# Side-chain substitutions in a minibinder directed against Natterin-3

The target, Natterin-3 from Zophobas morio, has this sequence, which may represent one domain of the protein: MRDTAILKIQNEHHLKEKQGGIVAKLERGIHNLKSHIKRQESEEDHHWVYFTTLWDSPLPKNIVQGGVDVDGHAIYVGRAHYSGDLLPIKVIPEKKAGFAAYNCKEHQLCNFEVLCAKNVSWVLSHGGHTHRGALKGGHTSTGESLYIGRVHHEGSLTVGKIHPSHHVCYIPFGGEEIAYSEYEVLVLRA

The starting design is a 63-residue minibinder: MLSREEAARLILEIAKEFLPKARSEEERRAIIYRATFAFLDELGIGDDTDEFFEEVMEEYRSQ

Computed backbone of the complex, before any changes:
């Protein structure tokens, strides 16, 4: 049976069956949302928690620290949609921001999700490669998986996105998107 | 193709099923963020999440 919410949305928004398959897309989106909620309630080894820097918020339990910025502030692991991608990001609550690398630039964000997990490890890799157990942190607009990486850069240990087909980990730093062919990959333990 | 305003309204209609479970405005905001997140790819919205999410929140506050 079609979801009651879909029928209500169709009537209220005058959607037509031939509007590019919009009903099917909405049904997939509803399925994805319900799956996200179920996974957070039942997942034991990691989950993503909404976080905003628009006001002071306590850090959620088991937030994953991925590194440290040049000024000593902790860098946490996050993700956010940006320009069609779902991107691994660096989160620096003391700077009231998350930072994404995209299209050669560093972009500042105030709303995103942070990673919470009890057991993670960081494993050396290179050339766009990852490891068995690497946590998928996002994807490109074309569906390529992005992974969570980190790199020592100019006195920092900075979280970024591993882009397999580009053979690098990109980090957001100093207003720029900077590429490294050697990096660490975030892996969920056991 | 849906406008951003139409997409925001659709996202909120879907989110309404989950809002009664929230115990605070912060929890409601988190639910609306997840609903927005779940639909960006499906609705073809290519703009950054911050700007669109705040548009969805503006629509939510207007209701």
């Amino acid at each position: 049976m079609r979801d009651t919410a879909i029928l209500k949305i169709q009537n209220e928004h005058h959607l037509k069956e031939k509007q590019g398959g919009i009903v099917a897309k909405l049904e997939r989106g509803i399925h994805n949302l319900k799956s996200h909620i179920k996974r957070q309630e039942s997942e034991e080894d990691h989950h993503w928690v909404y976080f905003t820097t628009l006001w002071d918020s306590p850090l959620p339990k088991n937030i994953v620290q991925g590194g440290v910025d040049v000024d000593g502030h902790a860098i946490y692991v996050g993700r956010a949609h940006y320009s069609g991608d779902l991107l691994p990001i660096k989160v620096i609550p003391e700077k009231k921001a998350g930072f994404a690398a995209y299209n050669c630039k560093e972009h500042q964000l105030c709303n995103f999700e942070v990673l919470c997990a009890k057991n993670v490890s960081w494993v050396l890799s290179h050339g766009g490669h990852t490891h068995r157990g690497a946590l998928k942190g996002g994807h490109t607009s074309t569906g390529e998986s992005l992974y969570i990486g980190r790199v020592h850069h100019e006195g920092s240990l900075t979280v970024g996105k591993i882009h397999p087909s580009h053979h690098v980990c990109y980090i957001p730093f100093g207003g720029e998107e900077i590429a490294y062919s050697e990096y660490e990959v975030l892996v969920l333990r056991a | 193709m849906l406008s951003r305003e139409e997409a925001a309204r659709l996202i909120l209609e879907i989110a309404k099923e989950f809002l009664p479970k929230a115990r605070s405005e912060e929890e409601r905001r988190a639910i609306i963020y997840r609903a927005t997140f779940a639909f960006l790819d499906e609705l073809g919205i290519g703009d950054d999440t911050d700007e669109f999410f705040e548009e969805v929140m503006e629509e939510y506050r207007s209701q």

The site has a helical part and a part built of strands and loops. The target's helices present Ile9, His13, Leu26, Gly29, Ile30, Leu33 and Ile37 to the binder's first and second helices. Its strands and loops present Tyr50, Trp55, His81, Ser83, Leu109 to Glu113 and His139 to the second and third helices and the loop between them.

All structures and effects described here come from computation, and none from experiment. Substitutions always refer to the binder, and each variant is compared with the parent sequence, the best design up to that point.

(1) The first variant combines L10Y, E26R, L40M and F53L. In the target, Ile9 and His13 meet binder Leu10, Ser57 is grazed by Glu26, His81 meets Leu40, and Tyr50 and Asn111 meet Phe53. The variant is predicted to bind more avidly than the starting design and becomes the parent sequence. Tyr10 additionally reaches target Leu26, and Arg26 lies against target Trp55. Met40 keeps its predecessor's contact, while Leu53 retains only target Asn111. The added packing may explain the gain, although no substitution can be credited individually.

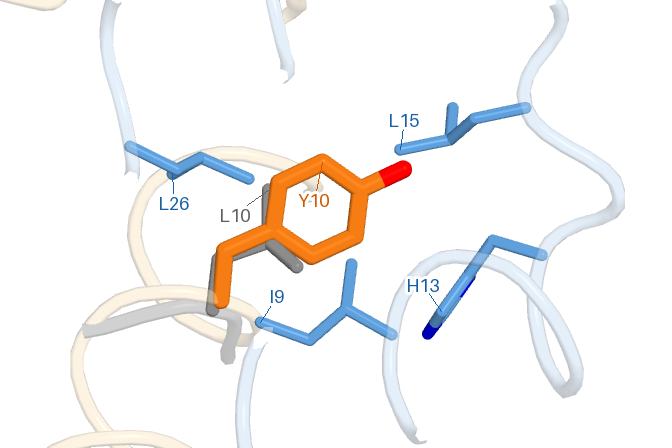
L10Y is shown with target Ile9, His13, Leu15 and Leu26, with the old side chain gray, the new one orange and the target's residues blue. Only one of the repeated predictions is pictured each time, with dashes for its possible hydrogen bonds; the text counts only contacts that most of the models share.

(2) Y33F removes the hydroxyl from a second-helix ring that rests on target Tyr50, Phe112 and Glu113. The substitution leaves a stronger predicted binder and is carried forward. Phe33 keeps these partners and adds target Asn111, while binder Phe37 gains packing on target Ala80 and a backbone hydrogen bond to target His81. The hydroxyl has no evident bonding partner on the target, so its removal may spare the cost of burying a polar group.

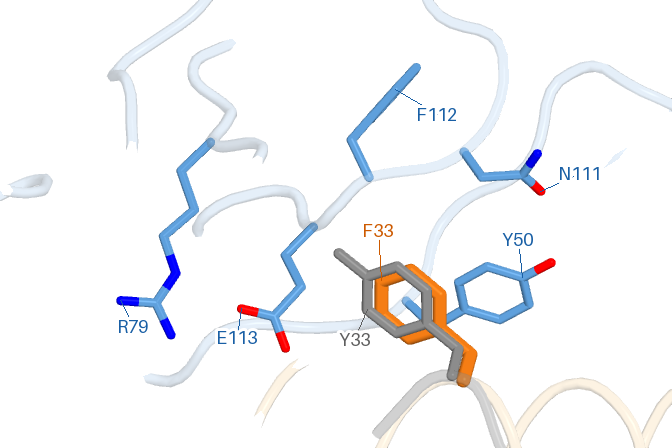
Y33F is shown with target Tyr50, Arg79, Asn111, Phe112 and Glu113.

(3) R34K exchanges one positive side chain for another in the second helix, where Arg34 only brushes target Leu33, His36 and Ile37. With R34K, the modelled hold on the target is essentially unchanged, and the parent sequence is retained. Lys34 forms a salt bridge with target Glu113 and a hydrogen bond to the backbone of target Trp48. Such bonds may do little more than replace those otherwise made with water.

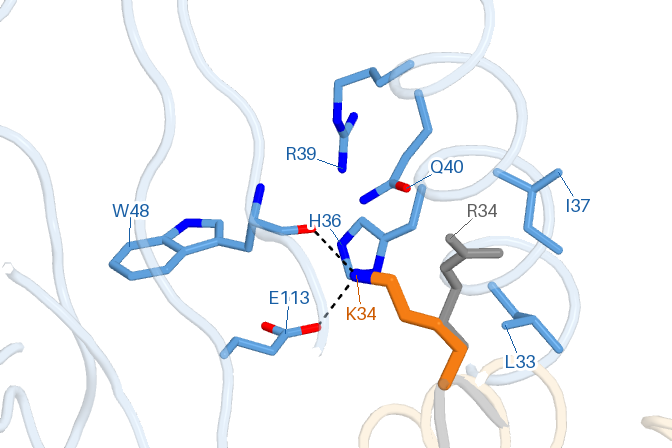
R34K is shown with target residues including Leu33, His36, Trp48 and Glu113.

(4) F18E and A38I are introduced together. Phe18, in the first helix, lies against target Leu33, Lys34 and Ile37, and Ala38, in the second, scarcely reaches target Gly29. Predicted binding suffers greatly, and neither substitution is kept. Ile38 packs against target Gly29, Asn32 and Leu33, but Glu18 loses the packing on target Lys34, and binder Ile14 leaves target Ile9 and Ile30. A carboxylate against leucine and isoleucine is the more plausible cause, though the pair is not separated here.

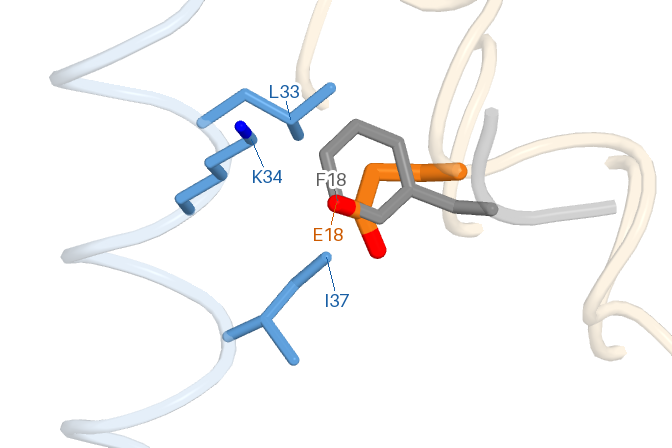
F18E is shown with target Leu33, Lys34 and Ile37.

(5) The next variant carries E6T, F18Y, M40T and E42T. Glu6 has no steady partner, Phe18 covers target Leu33, Lys34 and Ile37, and Met40 touches target His81. Glu42, in the second helix, lies along target Lys25 and forms a salt bridge with target Arg28. The parent sequence is expected to remain much the better binder, so the variant is set aside. Thr6 makes no steady contact and Thr40 still touches target His81, but Tyr18 loses target Lys34 and Thr42 loses target Arg28. The missing salt bridge, the poorer packing and threonine's low helix propensity may all contribute.

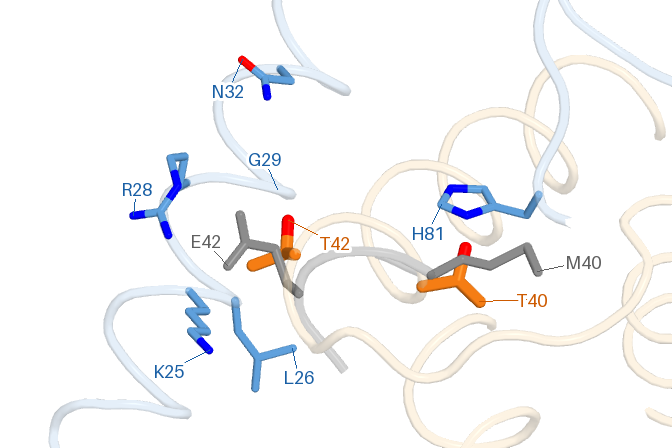
E42T and M40T are shown with target residues including Lys25, Arg28 and His81.

(6) R9N, M40S, D41I and T49N span all three helices. Arg9 grazes target His13, Met40 rests on target His81, and Asp41 forms a hydrogen bond with target His139. Thr49 bonds to the backbone of target His81 and packs against target Asn111. The variant is predicted to bind far less avidly than the parent sequence and is discarded. No reliable binding arrangement emerges, so new contacts cannot be assigned. Disruption around target His81 and His139 is a reasonable inference, but the responsible substitution is unknown.

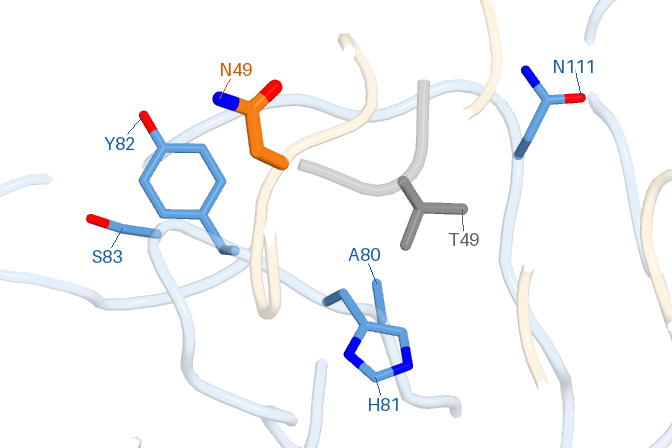
T49N is shown, with the variant laid onto the parent's pose, beside target Ala80, His81, Tyr82, Ser83 and Asn111.

(7) A30P alters a small second-helix residue that sits against target Tyr50. It leaves a weaker predicted binder and is not retained. Pro30 still touches that tyrosine, and although binder Phe33 loses target Asn111, other small contacts appear. The contacts therefore explain little. Proline lacks the amide hydrogen needed for helical hydrogen bonding and may strain this helix.

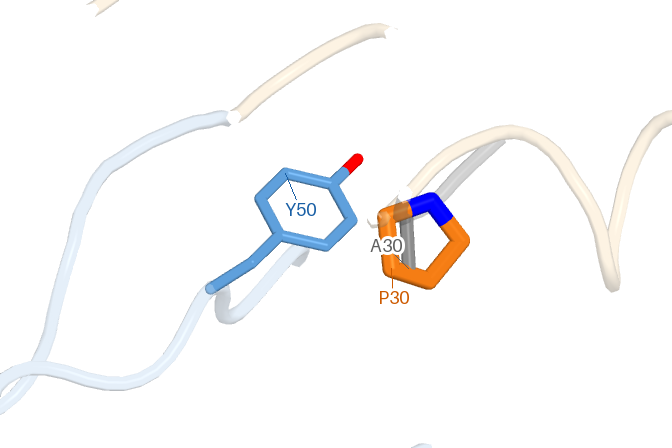
A30P is shown with target Tyr50.

(8) R9K is paired with D50N. Arg9 lies at the margin of target His13, whereas Asp50, in the third helix, packs against target Leu109 and Cys110 and hydrogen-bonds to the backbone of Cys110 and to both backbone and side chain of Asn111. With this pair, the computed hold loosens sharply, and the parent sequence stands. Lys9 has no steady contact. Asn50 preserves the backbone bonds but loses the side-chain bond to target Asn111 and the packing on target Cys110. Since Arg9 makes little contact, the loss of the carboxylate, a stronger hydrogen-bond acceptor than an amide, is the likelier explanation.

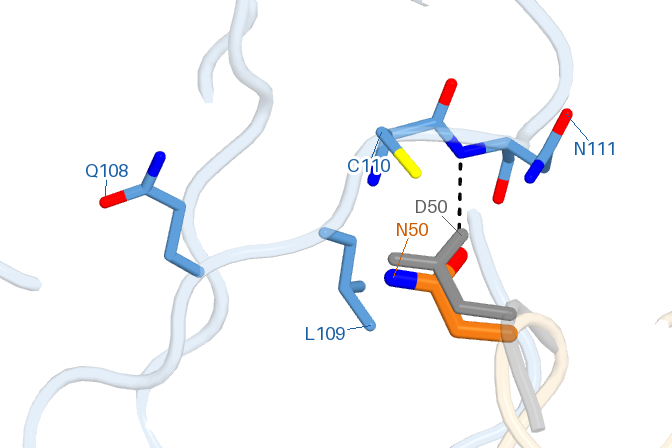
D50N is shown with target Gln108, Leu109, Cys110 and Asn111.

(9) A30P is now combined with A38I, replacing the alanines that face target Tyr50 and Gly29, respectively. Predicted binding is largely unaffected, and the parent sequence is again retained. Pro30 stays against target Tyr50, while Ile38 extends over target Gly29, Asn32 and Leu33. Because A30P alone is unfavorable, the isoleucine appears to compensate for it, probably by filling space beside the target's glycine.

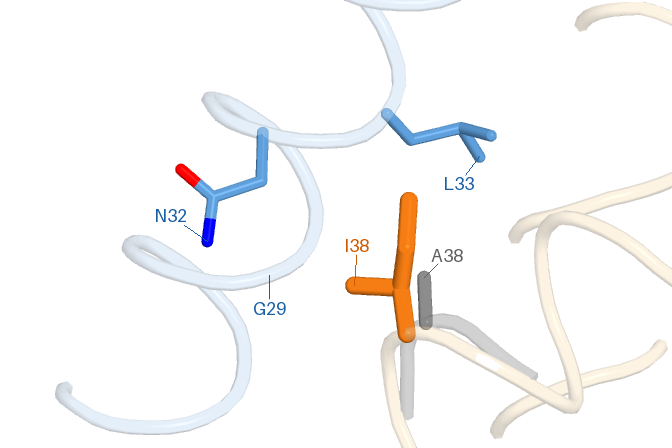
A38I is shown with target Gly29, Asn32 and Leu33.

(10) A38I is joined by D48S. Ala38 has only its faint contact with target Gly29, and Asp48, in the loop before the third helix, touches target Tyr82 and Leu109. The parent sequence is expected to be outperformed by this variant, which takes its place with both substitutions. Ile38 packs against target Gly29, Asn32, Leu33 and His36, while Ser48 keeps only target Tyr82. Together with variant 9, this suggests a benefit from isoleucine's larger nonpolar surface, although the serine's share is unresolved.

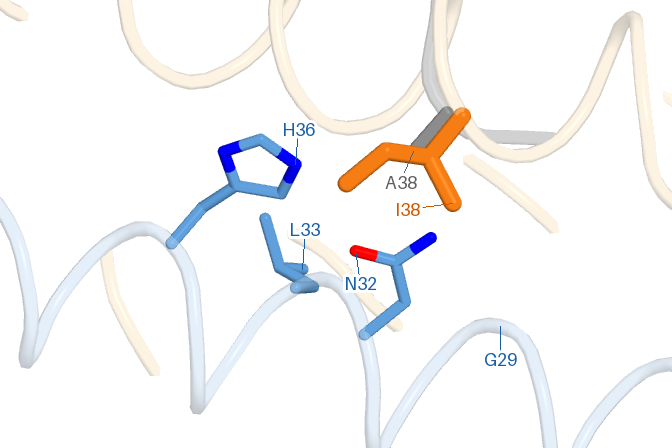
A38I is shown with target Gly29, Asn32, Leu33 and His36.

(11) F18M, A30K, F33V and I38Y alter four nonpolar positions. Phe18 and Ile38 flank target Leu33, Ala30 touches target Tyr50, and Phe33 spans target Tyr50, Phe112 and Glu113. The variant is expected to bind less avidly than the parent sequence and is not pursued. Met18 barely reaches the target, Lys30 finds no steady partner, Val33 retains only target Tyr50, and Tyr38 loses target Gly29. The decline probably reflects poorer shape complementarity at several positions.

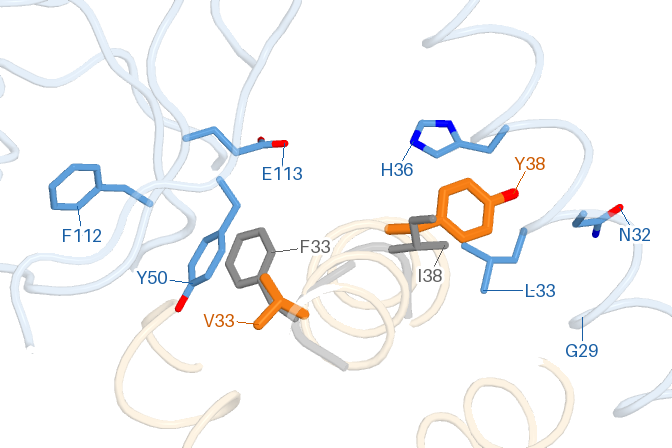
I38Y and F33V are shown with target residues including Gly29, Leu33, Tyr50, Phe112 and Glu113.

(12) I38D and F39V affect neighbors in the second helix. Ile38 covers target Gly29, Asn32, Leu33 and His36, and Phe39 lies against target Leu26, Gly29 and Ile30. The pair leaves a weaker predicted binder, so the parent sequence stays. Asp38 hydrogen-bonds to target His36 but gives up the other partners, and Val39 makes no steady contact. The new polar bond apparently cannot replace the hydrophobic packing lost along this target helix.

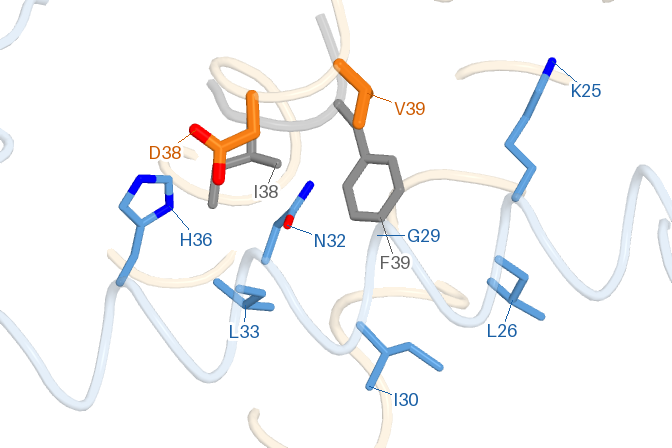
I38D and F39V are shown with target residues including Leu26, Gly29, Ile30, Leu33 and His36.

(13) D41Y replaces the second-helix aspartate that packs against target His81 and hydrogen-bonds to target His139. With D41Y, the modelled hold loosens drastically, and the substitution is dropped. The complex can no longer be modelled with confidence. As the only change, D41Y isolates position 41 and suggests that a short, charged acceptor suits the space by these histidines far better than a bulky ring.

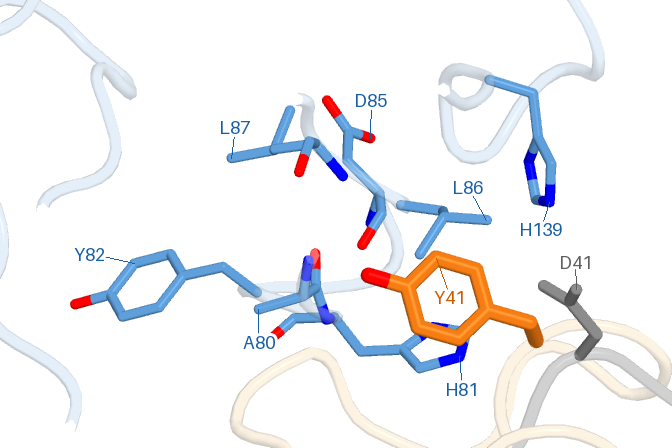
D41Y is shown, with the variant laid onto the parent's pose, beside target residues including His81, Leu86 and His139.

(14) F39Y is combined with E42F. Phe39 rests on target Leu26, Gly29 and Ile30, while Glu42 touches target Gly29 and pairs with target Arg28. Predicted binding suffers, and the parent sequence is kept. The binder shifts on the target. Tyr39 hydrogen-bonds to the backbone of target Gly29 and Leu33 but leaves Leu26 and Ile30, and Phe42 has no steady partner. Either the displaced ring or the lost salt bridge could account for the result.

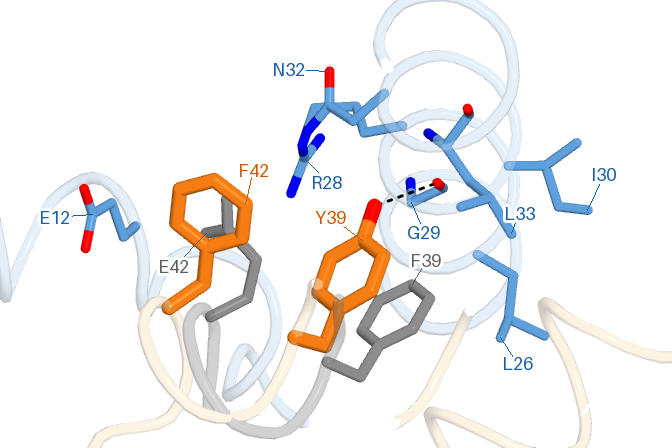
F39Y and E42F are shown with target residues including Leu26, Arg28, Gly29, Ile30 and Leu33.

(15) D41M is paired with G46H. Asp41 engages target His81 and His139, and Gly46, in the adjoining loop, forms a backbone hydrogen bond with target Ser83. The parent sequence is expected to be by far the better binder and is retained. No dependable model of the complex is obtained. Every replacement tried for Asp41 accompanies this outcome, which points to the lost carboxylate, although histidine may also disturb a loop conformation that glycine permits.

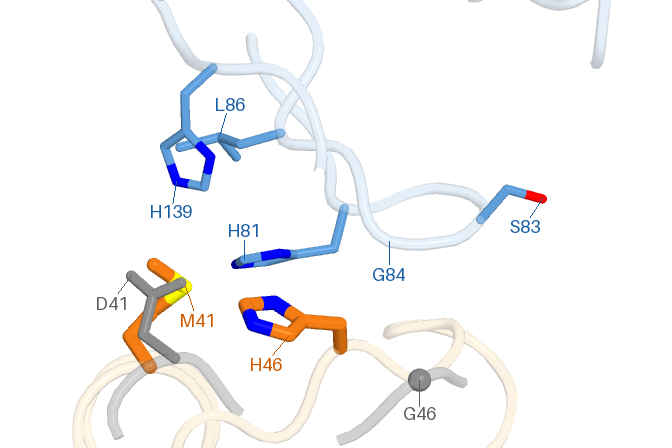
D41M and G46H are shown with target His81, Ser83, Gly84, Leu86 and His139.

The best design overall is variant 10, which carries L10Y, E26R, Y33F, A38I, L40M, D48S and F53L. Its interface is modelled with confidence, and it is predicted to bind far better than the starting design.

Its sequence is: MLSREEAARYILEIAKEFLPKARSERERRAIIFRATFIFMDELGIGDSTDEFLEEVMEEYRSQ

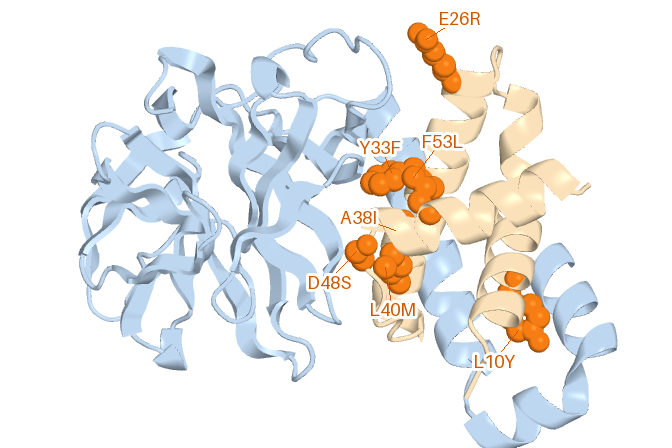
The final complex is shown with the target pale blue, the binder pale orange and the side chains that differ from the start as orange spheres.

Against the target's helices, the predictions favor close nonpolar packing: binder Phe18 on target Leu33 and Ile37, Phe39 on target Leu26 and Ile30, and Ile38 beside target Gly29. Against the strands, they favor phenylalanine over tyrosine at binder position 33, next to a small, helix-compatible residue at position 30. Binder Phe37 and Thr49 contact target His81 in the final model, but their individual importance is untested.

The predictions also favor retaining binder Asp41 at target His139, Asp50 at target Cys110 and Asn111, and Glu42 at target Arg28, while position 34 accepts arginine or lysine. They argue against proline at position 30 and against replacing Asp41. Less directly, since the evidence comes from combined substitutions, they disfavor neutralizing Asp50 or Glu42 and placing polar or smaller side chains at positions 18, 38 and 39. An additional hydrogen bond or salt bridge does not necessarily improve predicted binding to this target.